The target was the putative Se/S carrier protein-like domain-containing protein from Clostridiaceae.

Target sequence: MDFYLLVFKNTTDALVGEEDLKKHEIPHAVYPTPPQIIGSCGISMRFTETELPKVEERLEDGLMYKALYKLSKISIMKIKENEAS

Starting antibody Fv, numbered sequentially along each chain: VH: QVQLVQSGAEVKKPGSSVKVSCKASGGTDNNYLISWVRQAPGQGLEYLGWINMYSLATKYNEKFKGRVTITADKSTSTAYMELSSLRSEDTAVYYCARNAILHDSLLLFGYWGQGTMVTVSS VL: DVVMTQSPLSLPVTLGQPASISCRSSQSLLDSNGRNQLYWFQQRPGQSPRRLIYKGSKRRSGVPDRFSGSGSGTDFTLKISRVEAEDVGVYYCMQGIQEPYTFGQGTKLEIK

This is the structural model for those sequences.
């Protein structure tokens, strides 16, 4: 089954992101950032397609992030990047 | 928090042009759309078009047949909408609104400016 | 253009009672991912529109849970389970499936 990672530039952003997802009751897990994703915090937020619309609403509301990835058995695909990061 | 602040009210004569500004602030992403929507007094909402604040690409509602021009200044995060050849039926409140760009779609009109009243009269 | 039709256009409601607003589109609002590109906005007197519901039924963060959206394809409903005084205003549905984006005529909700 595919899942998604919200990836952060640094630890501060990751901690803020985790608290924001908790505050908005969005199911997620803390997940180690794959080493192929360079220039990022080693901590990412994992969630499934069910939560994707609510996570993307949090991004619309200004939650700081570096990029959003879709992970499958065979690929790590960047699907959105914060161009201001 | 995202905010959109628009320029002040305008009174214009038929045949002239008006240019309304919309300054975006408080966001954490520079790749989003600014859309324009108008509302004539006592009437509903009518979409005019958008500009991408990152690429400066535009798209327009064909109903206006080139009377609308949307531009932006990336350095100030400000979008502009110019409506030319004004008619009395162009009297309306003009709103800017922000669309988020999602991975496979858009999320429309999440934030709105306060509106700019444009009155067209002789 | 996709035509959006709301009913009723005027909706007087007693405080604390439910309200229901219907929106019908001239074509399906399901996108290729199976998501309904239907939005609901509230415009309180003298204010800018405010997004309440997106993608057919998703309630925006900060919108009270007495608001709910339902429906699929061409028929959609906004419900308010218990109307409060602050709910007075005009409600618009909008389709986001194709440009130009188009709005319903609006439903004016007022306290009876």
């Amino acid at each position: 089954m595919d899942f998604y990672l919200l990836v952060f530039k640094n630890t501060t952003d990751a901690l803020v992101g985790e608290e924001d997802l908790k505050k908005h009751e969005i199911p997620h897990a803390v997940y180690p950032t794959p080493p192929q994703i360079i220039g990022s915090c080693g901590i990412s937020m994992r969630f499934t397609e069910t939560e994707l619309p609510k996570v993307e609403e949090r991004l619309e509301d200004g939650l700081m992030y570096k990029a959003l990835y879709k992970l499958s058995k065979i690929s790590i695909m960047k699907i959105k990047e914060n161009e201001a990061s | 928090q995202v905010q959109l602040v628009q320029s002040g009210a305008e009174v214009k004569k038929p045949g002239s042009s008006v240019k309304v500004s919309c300054k975006a602030s408080g966001g954490t992403d520079n790749n989003y759309l600014i859309s324009w929507v108008r509302q004539a007094p006592g009437q509903g909402l009518e979409y005019l078009g958008w500009i991408n604040m990152y690429s400066l690409a535009t798209k327009y509602n064909e109903k206006f047949k080139g009377r609308v021009t949307i531009t932006a200044d990336k350095s100030t995060s400000t979008a502009y909408m110019e409506l030319s050849s004004l008619r009395s039926e162009d009297t309306a409140v003009y709103y800017c609104a922000r669309n988020a760009i999602l991975h496979d779609s858009l999320l429309l009109f999440g934030y709105w400016g306060q509106g700019t009243m444009v009155t067209v009269s002789s | 253009d996709v035509v959006m039709t709301q009913s009723p256009l005027s909706l007087p409601v007693t405080l604390g009672q439910p309200a229901s607003i219907s929106c019908r589109s001239s074509q399906s609002l399901l996108d290729s991912n199976g998501r309904n590109q239907l939005y609901w906005f509230q415009q309180r007197p003298g204010q800018s529109p405010r997004r309440l519901i997106y993608k057919g039924s998703k309630r925006r963060s900060g919108v009270p849970d007495r608001f709910s959206g339902s429906g699929s394809g061409t028929d959609f409903t906004l419900k308010i389970s218990r109307v409060e005084a602050e709910d007075v205003g005009v409600y618009y549905c909008m389709q986001g499936i194709q440009e130009p984006y188009t709005f319903g005529q609006g439903t004016k909700l007022e306290i009876k």

All structures and effects described here were predicted by a model, and none was measured in the lab.

## Heavy-chain H103K, light-chain Q37E

Predicted affinity decreased sharply with heavy-chain H103K and light-chain Q37E. In CDR-H3, H103 had rested against target L52 and I79 and hydrogen-bonded to target E56, whereas Q37 in CDR-L1 had no steady contact. The mutant could not be placed reliably on the target, and the loss could not be assigned to either change. The starting design remained the parent sequence.

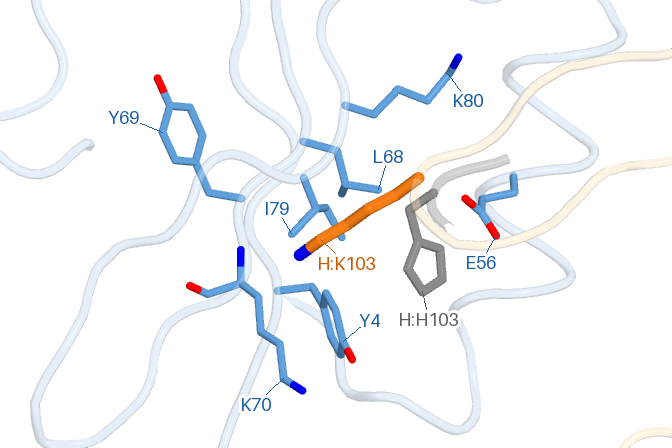
Heavy-chain H103K overlaid on the parent pose, with the old side chain gray, the new one orange and target residues, including E56, I79 and K80, blue. In every panel, a dashed line is a polar contact in that particular model; the text counts only contacts that most of the models share.

## Heavy-chain T28M and D29M

Heavy-chain T28M and D29M came out far behind in the prediction. In CDR-H1, T28 had hydrogen-bonded to the backbone of target G62, while D29 had formed a hydrogen bond with target Y65 and a salt bridge with target K80. No dependable complex emerged, possibly because methionine side chains could not replace these polar contacts.

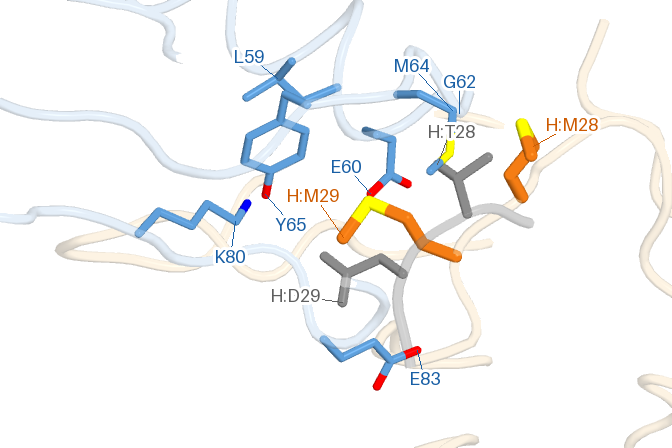
Heavy-chain T28M and D29M near target G62, M64, Y65 and K80.

## Heavy-chain R98Q and L107V

The modelled interaction got much weaker with heavy-chain R98Q and L107V. Both CDR-H3 residues had met target E60, the arginine bonding to its backbone and the leucine lying against it. Shorter side chains may have loosened that hold, although the mutant's binding mode was uncertain.

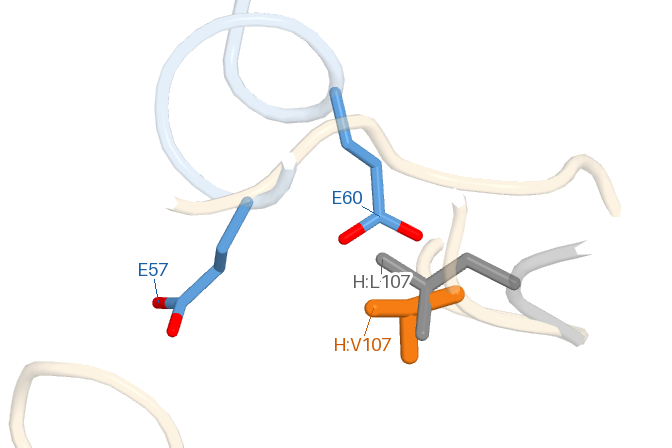
Heavy-chain L107V overlaid on the parent pose, beside target E57 and E60.

## Heavy-chain Y54R and I101L

Combining heavy-chain Y54R and I101L greatly decreased predicted affinity. Y54 in CDR-H2 had leaned on target E83, and I101 in CDR-H3 had used its backbone to hydrogen-bond to target K80. In principle arginine can pair with glutamate and leucine can keep a backbone bond, so those contacts did not explain why the mutant lacked a well-defined position.

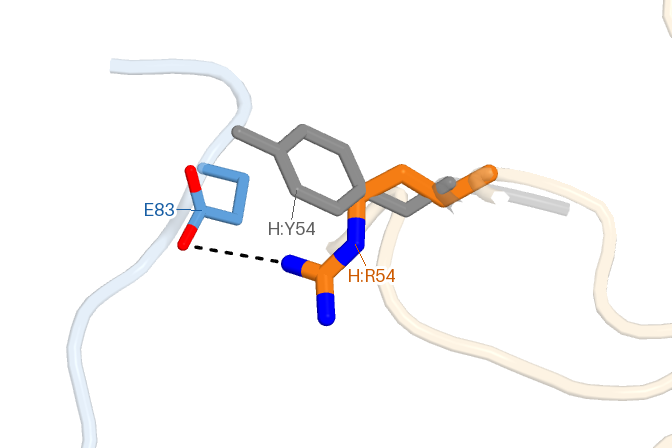
Heavy-chain Y54R beside target E83.

## Heavy-chain N31Y, light-chain R59E

The mutant carrying heavy-chain N31Y and light-chain R59E fell far behind in the prediction. N31 in CDR-H1 had only grazed target E83, and the backbone of R59 in CDR-L2 had bonded to target K54. Added bulk or a charge reversal near an acidic surface could have been responsible, but there was no trustworthy complex to distinguish them.

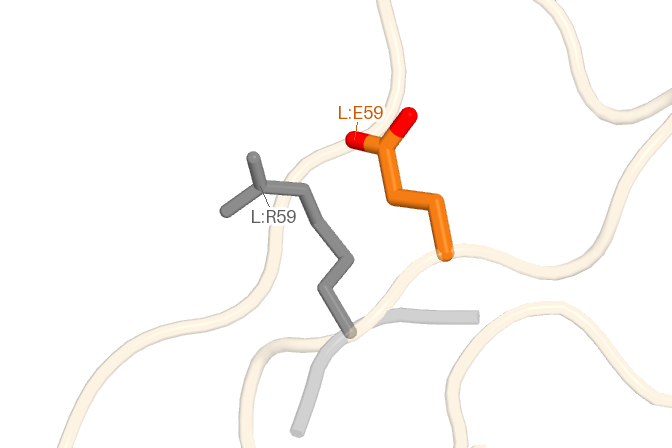
Light-chain R59E, with no target residue near enough to be drawn.

## Heavy-chain R98K, light-chain R59N

With heavy-chain R98K and light-chain R59N, the modelled interaction got weaker. Lysine kept the charge of R98 but may not have reproduced its hydrogen bond to the target E60 backbone. Asparagine removed a positive charge from CDR-L2, where R59 had made its backbone bond to target K54. The mutant's own contacts were unresolved.

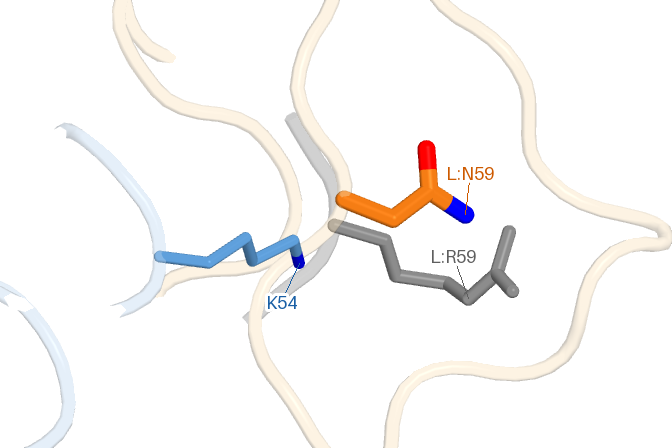
Light-chain R59N near target K54.

## Heavy-chain L107K and Y111K

Heavy-chain L107K and Y111K decreased predicted affinity. Both original CDR-H3 side chains had sat against target E60, and Y111 had also hydrogen-bonded to target D61. Lysines offered complementary charge yet gave no settled binding mode, suggesting that fit mattered more than charge at this spot.

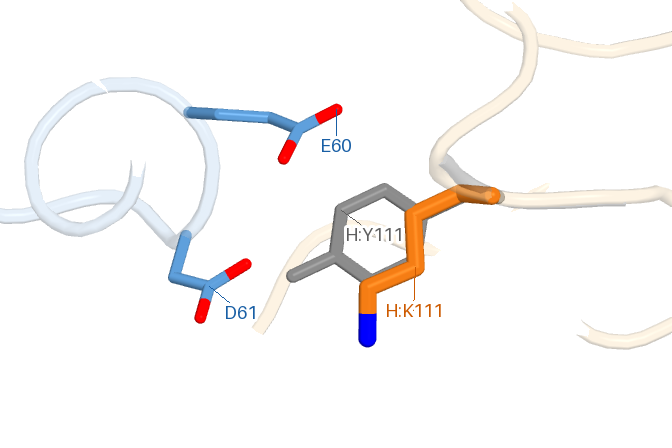
Heavy-chain Y111K overlaid on the parent pose, next to target E60 and D61.

## Heavy-chain Y54K and H103K

Heavy-chain Y54K with H103K came out behind in the prediction. Flexible, charged side chains replaced the tyrosine at target E83 and the histidine at target L52, E56 and I79. The antibody's placement became uncertain, and this pair alone did not show which change was responsible.

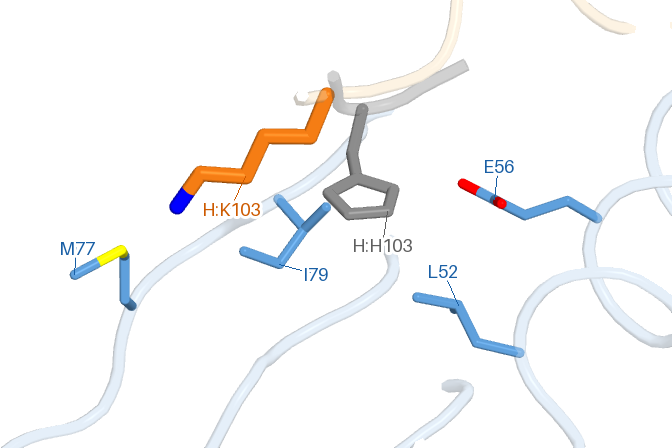
Heavy-chain H103K among target L52, E56, M77 and I79.

## Heavy-chain Y54K

On its own, heavy-chain Y54K decreased predicted affinity, so it could account for the preceding loss without H103K. The tyrosine had packed against target E83, and no reliable complex showed lysine pairing with that glutamate instead. Together with the mutant containing Y54R, this suggested that long, basic side chains suited the position poorly.

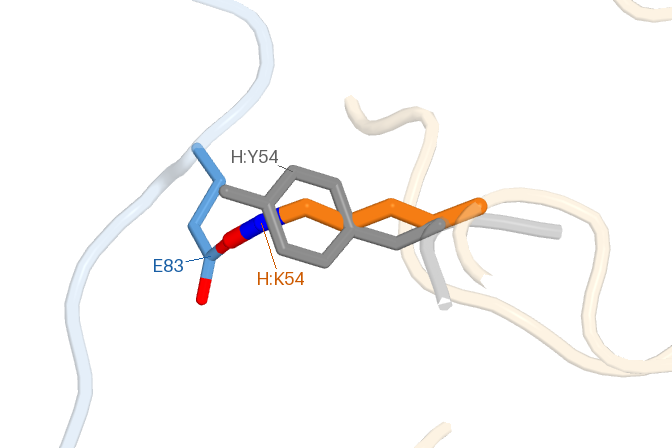
Heavy-chain Y54K next to target E83.

## Heavy-chain L107K

The modelled interaction got far weaker with heavy-chain L107K alone. Leucine had supplied a nonpolar surface against target E60, and a charged group was perhaps hard to accommodate there. With neither mutant clearly positioned, the contacts did not explain why the loss had been smaller alongside heavy-chain Y111K.

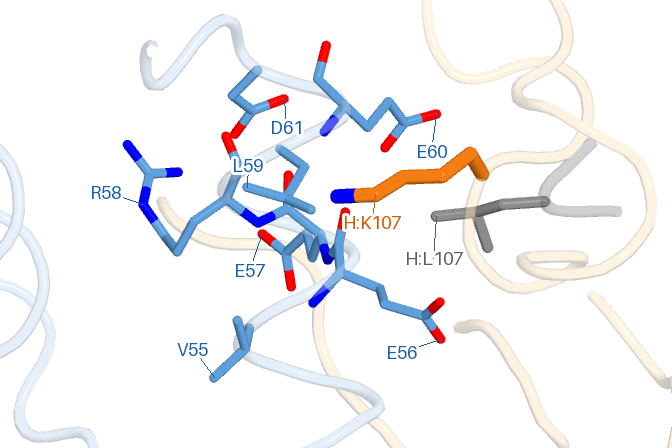
Heavy-chain L107K overlaid on the parent pose, along the target helix around E56, E57 and E60.

## Heavy-chain L107R

Heavy-chain L107R produced a large decrease in predicted affinity. Like lysine, arginine left the complex ill-defined when it replaced the leucine against target E60. The position appeared to need compact, nonpolar packing despite the glutamates around it.

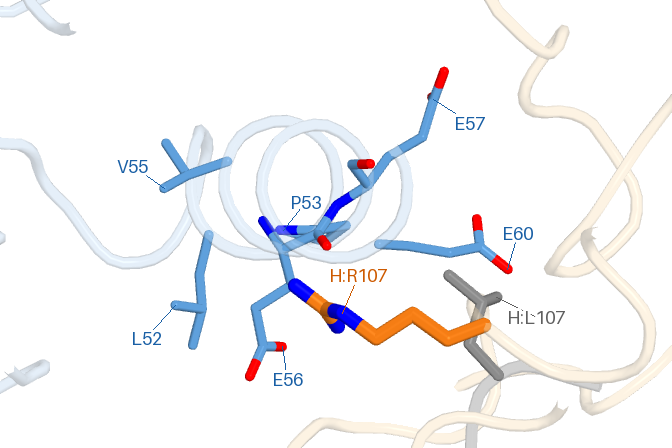
Heavy-chain L107R overlaid on the parent pose, near target P53, E56, E57 and E60.

## Light-chain K58Y

Light-chain K58Y came out far ahead in the prediction. In CDR-L2, lysine had touched only target P53, whereas tyrosine lay against both P53 and K54. The ring probably offered a broader surface while removing a positive charge close to the target lysine.

Elsewhere, light-chain R35 and Y54 gained packing against target P53, and heavy-chain L107 reached target E57, although the salt bridge from light-chain R60 to target D61 disappeared. This mutant became the parent sequence.

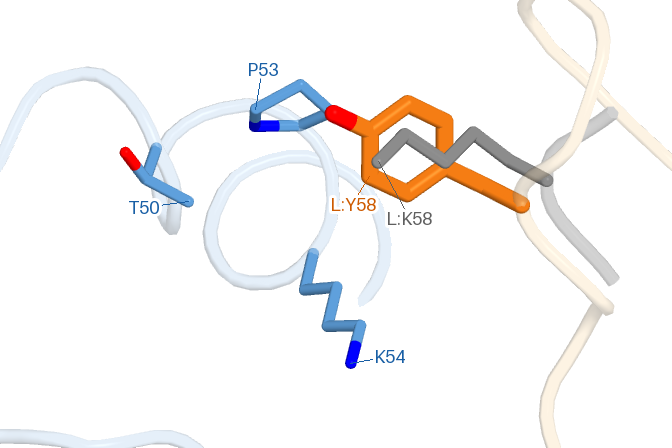
Light-chain K58Y with target T50, P53 and K54.

## Heavy-chain N30M and L102F

Predicted affinity increased with heavy-chain N30M and L102F. In CDR-H1, M30 kept the contacts with target E83 and A84, extended to S85 and added a backbone-to-backbone hydrogen bond with E83. In CDR-H3, F102 retained target E56 and also reached L59 and K80. Neighboring heavy-chain H103 gained packing against target M77 and a backbone-to-backbone bond with I79.

The larger nonpolar side chains may have filled the interface better, but their contributions were not separated. Both were carried into the parent sequence.

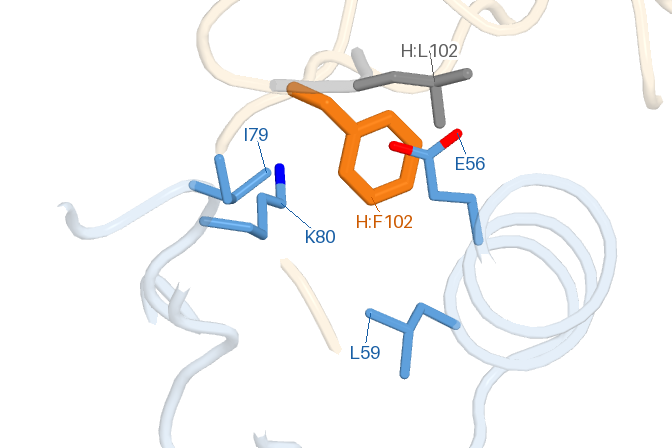
Heavy-chain L102F among target E56, L59, I79 and K80.

## Heavy-chain Y54S

Heavy-chain Y54S left predicted affinity about the same and was not kept. In this parent sequence, tyrosine both packed against and hydrogen-bonded to target E83. Serine hardly reached that residue, but heavy-chain N31 gained a hydrogen bond to it, which may have compensated. The ring appeared dispensable in this background.

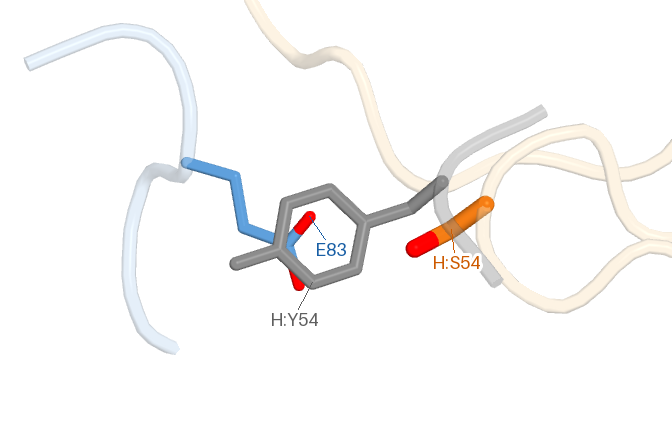
Heavy-chain Y54S near target E83.

## Heavy-chain D29G

Heavy-chain D29G made the modelled interaction much weaker. Aspartate had formed a salt bridge with target K80 and a hydrogen bond to the E83 backbone, while glycine merely brushed target N82, E83 and A84. Packing was also lost between heavy-chain Y54 and target E83, and between heavy-chain H103 and target M77. The aspartate probably anchored CDR-H1, consistent with the earlier mutant containing D29M.

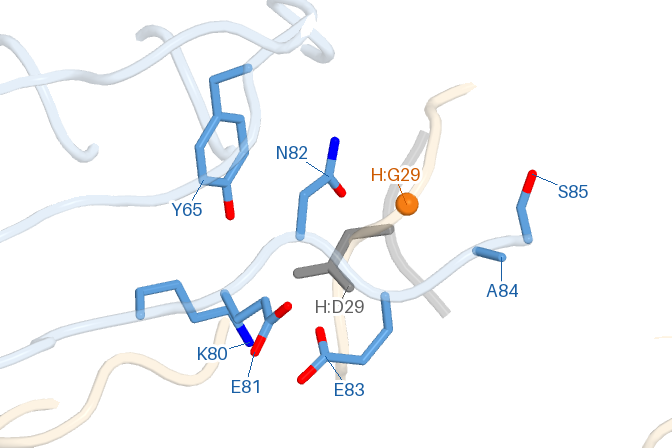
Heavy-chain D29G with target Y65 and the stretch from K80 to S85.

## Heavy-chain H103G

The modelled interaction got stronger with heavy-chain H103G, which entered the parent sequence. Glycine gave up the histidine's packing against target M77 and I79 but kept the backbone-to-backbone bond with I79. No new contact explained the gain. Removing the side chain may have let the loop sit more easily against the target strand, which would also fit the losses in both mutants containing H103K.

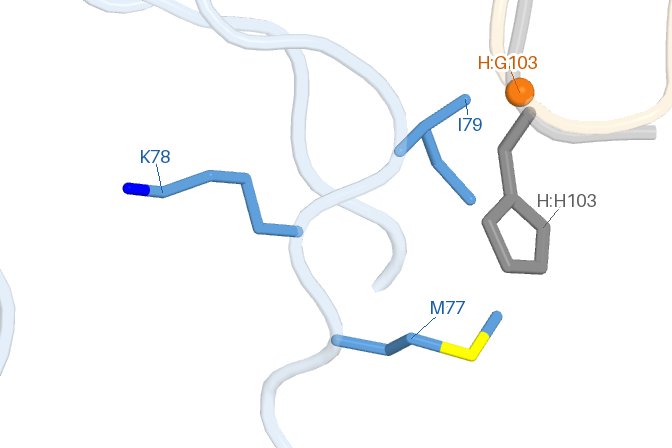
Heavy-chain H103G beside target M77, K78 and I79.

## Heavy-chain F102L, light-chain S61T

Heavy-chain F102L with light-chain S61T finished roughly level in the prediction. Leucine touched target E56 and L59, as phenylalanine had. Threonine traded the serine's hydrogen bond to target H24 for packing, kept its backbone bond to target E57 and added another hydrogen bond there.

Light-chain R59 gained a backbone bond to target K54, but hydrogen bonds were lost from heavy-chain N31 to target K80, heavy-chain G103 to target I79 and light-chain Y58 to target T50. These shifts may have cancelled out, and neither change was retained.

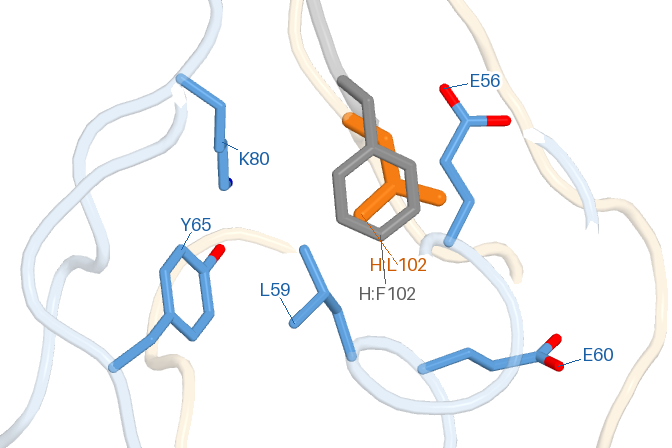
Heavy-chain F102L near target E56, L59, Y65 and K80.

## Heavy-chain L107I

Predicted affinity was essentially unchanged by heavy-chain L107I. Leucine had spanned target E56, E57 and E60, whereas isoleucine met only E56, and light-chain Y54 gained a hydrogen bond to the target P53 backbone. A nonpolar side chain of the same size seemed tolerable here. The parent sequence kept its leucine.

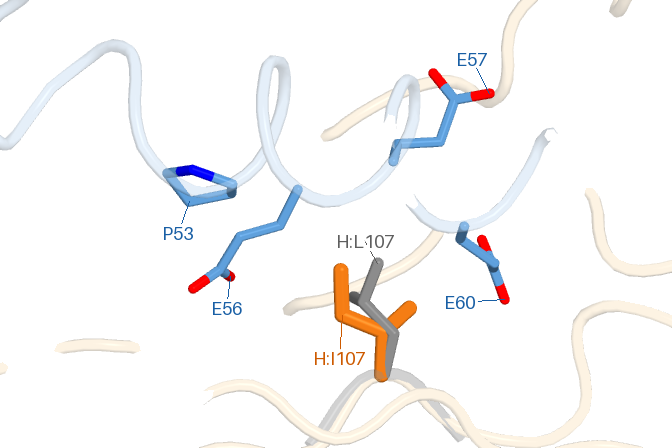
Heavy-chain L107I with target P53, E56, E57 and E60.

## Final sequence and target preferences

The best design combined light-chain K58Y with heavy-chain N30M, L102F and H103G. It came out far ahead of the start in the prediction, with a confidently modelled interface.

Final sequence: VH: QVQLVQSGAEVKKPGSSVKVSCKASGGTDMNYLISWVRQAPGQGLEYLGWINMYSLATKYNEKFKGRVTITADKSTSTAYMELSSLRSEDTAVYYCARNAIFGDSLLLFGYWGQGTMVTVSS VL: DVVMTQSPLSLPVTLGQPASISCRSSQSLLDSNGRNQLYWFQQRPGQSPRRLIYKGSYRRSGVPDRFSGSGSGTDFTLKISRVEAEDVGVYYCMQGIQEPYTFGQGTKLEIK

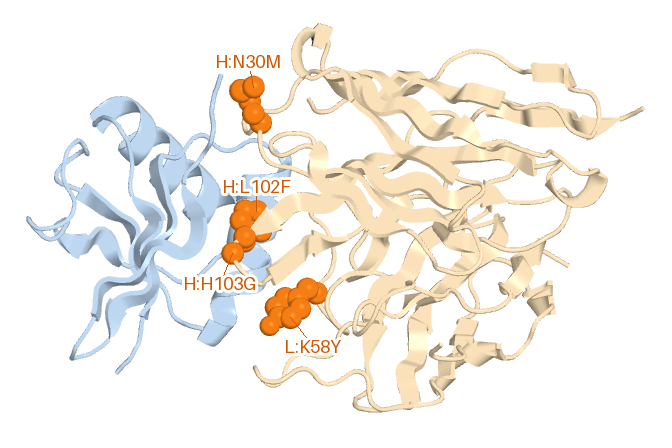
The whole final complex, with the target pale blue, the antibody pale orange and side chains that differ from the start as orange spheres.

Along the target helix from E49 to D61, the predictions favored an aromatic ring at light-chain 58, against target P53 and K54, and leucine or isoleucine at heavy-chain 107. Heavy-chain 102 suited a hydrophobic side chain facing target E56 and L59, though phenylalanine's advantage over leucine was never isolated. Polar contacts accompanied this packing, including salt bridges from light-chain R35 and R51 to target E49 and E60, respectively, and a hydrogen bond from heavy-chain Y111 to target D61.

Along the target strand and tail from I79 to S85, the predictions favored aspartate at heavy-chain 29 to pair with target K80, and glycine at heavy-chain 103, where a backbone bond to target I79 appeared sufficient. Methionine at heavy-chain 30 covered the tail, but was assessed only together with L102F.

The changes to avoid, by these predictions, were removing heavy-chain D29 and putting lysine or arginine at heavy-chain 107, or lysine and possibly arginine at heavy-chain 54. Although the site was rich in acidic residues, every mutant that introduced a new basic position had lower predicted affinity.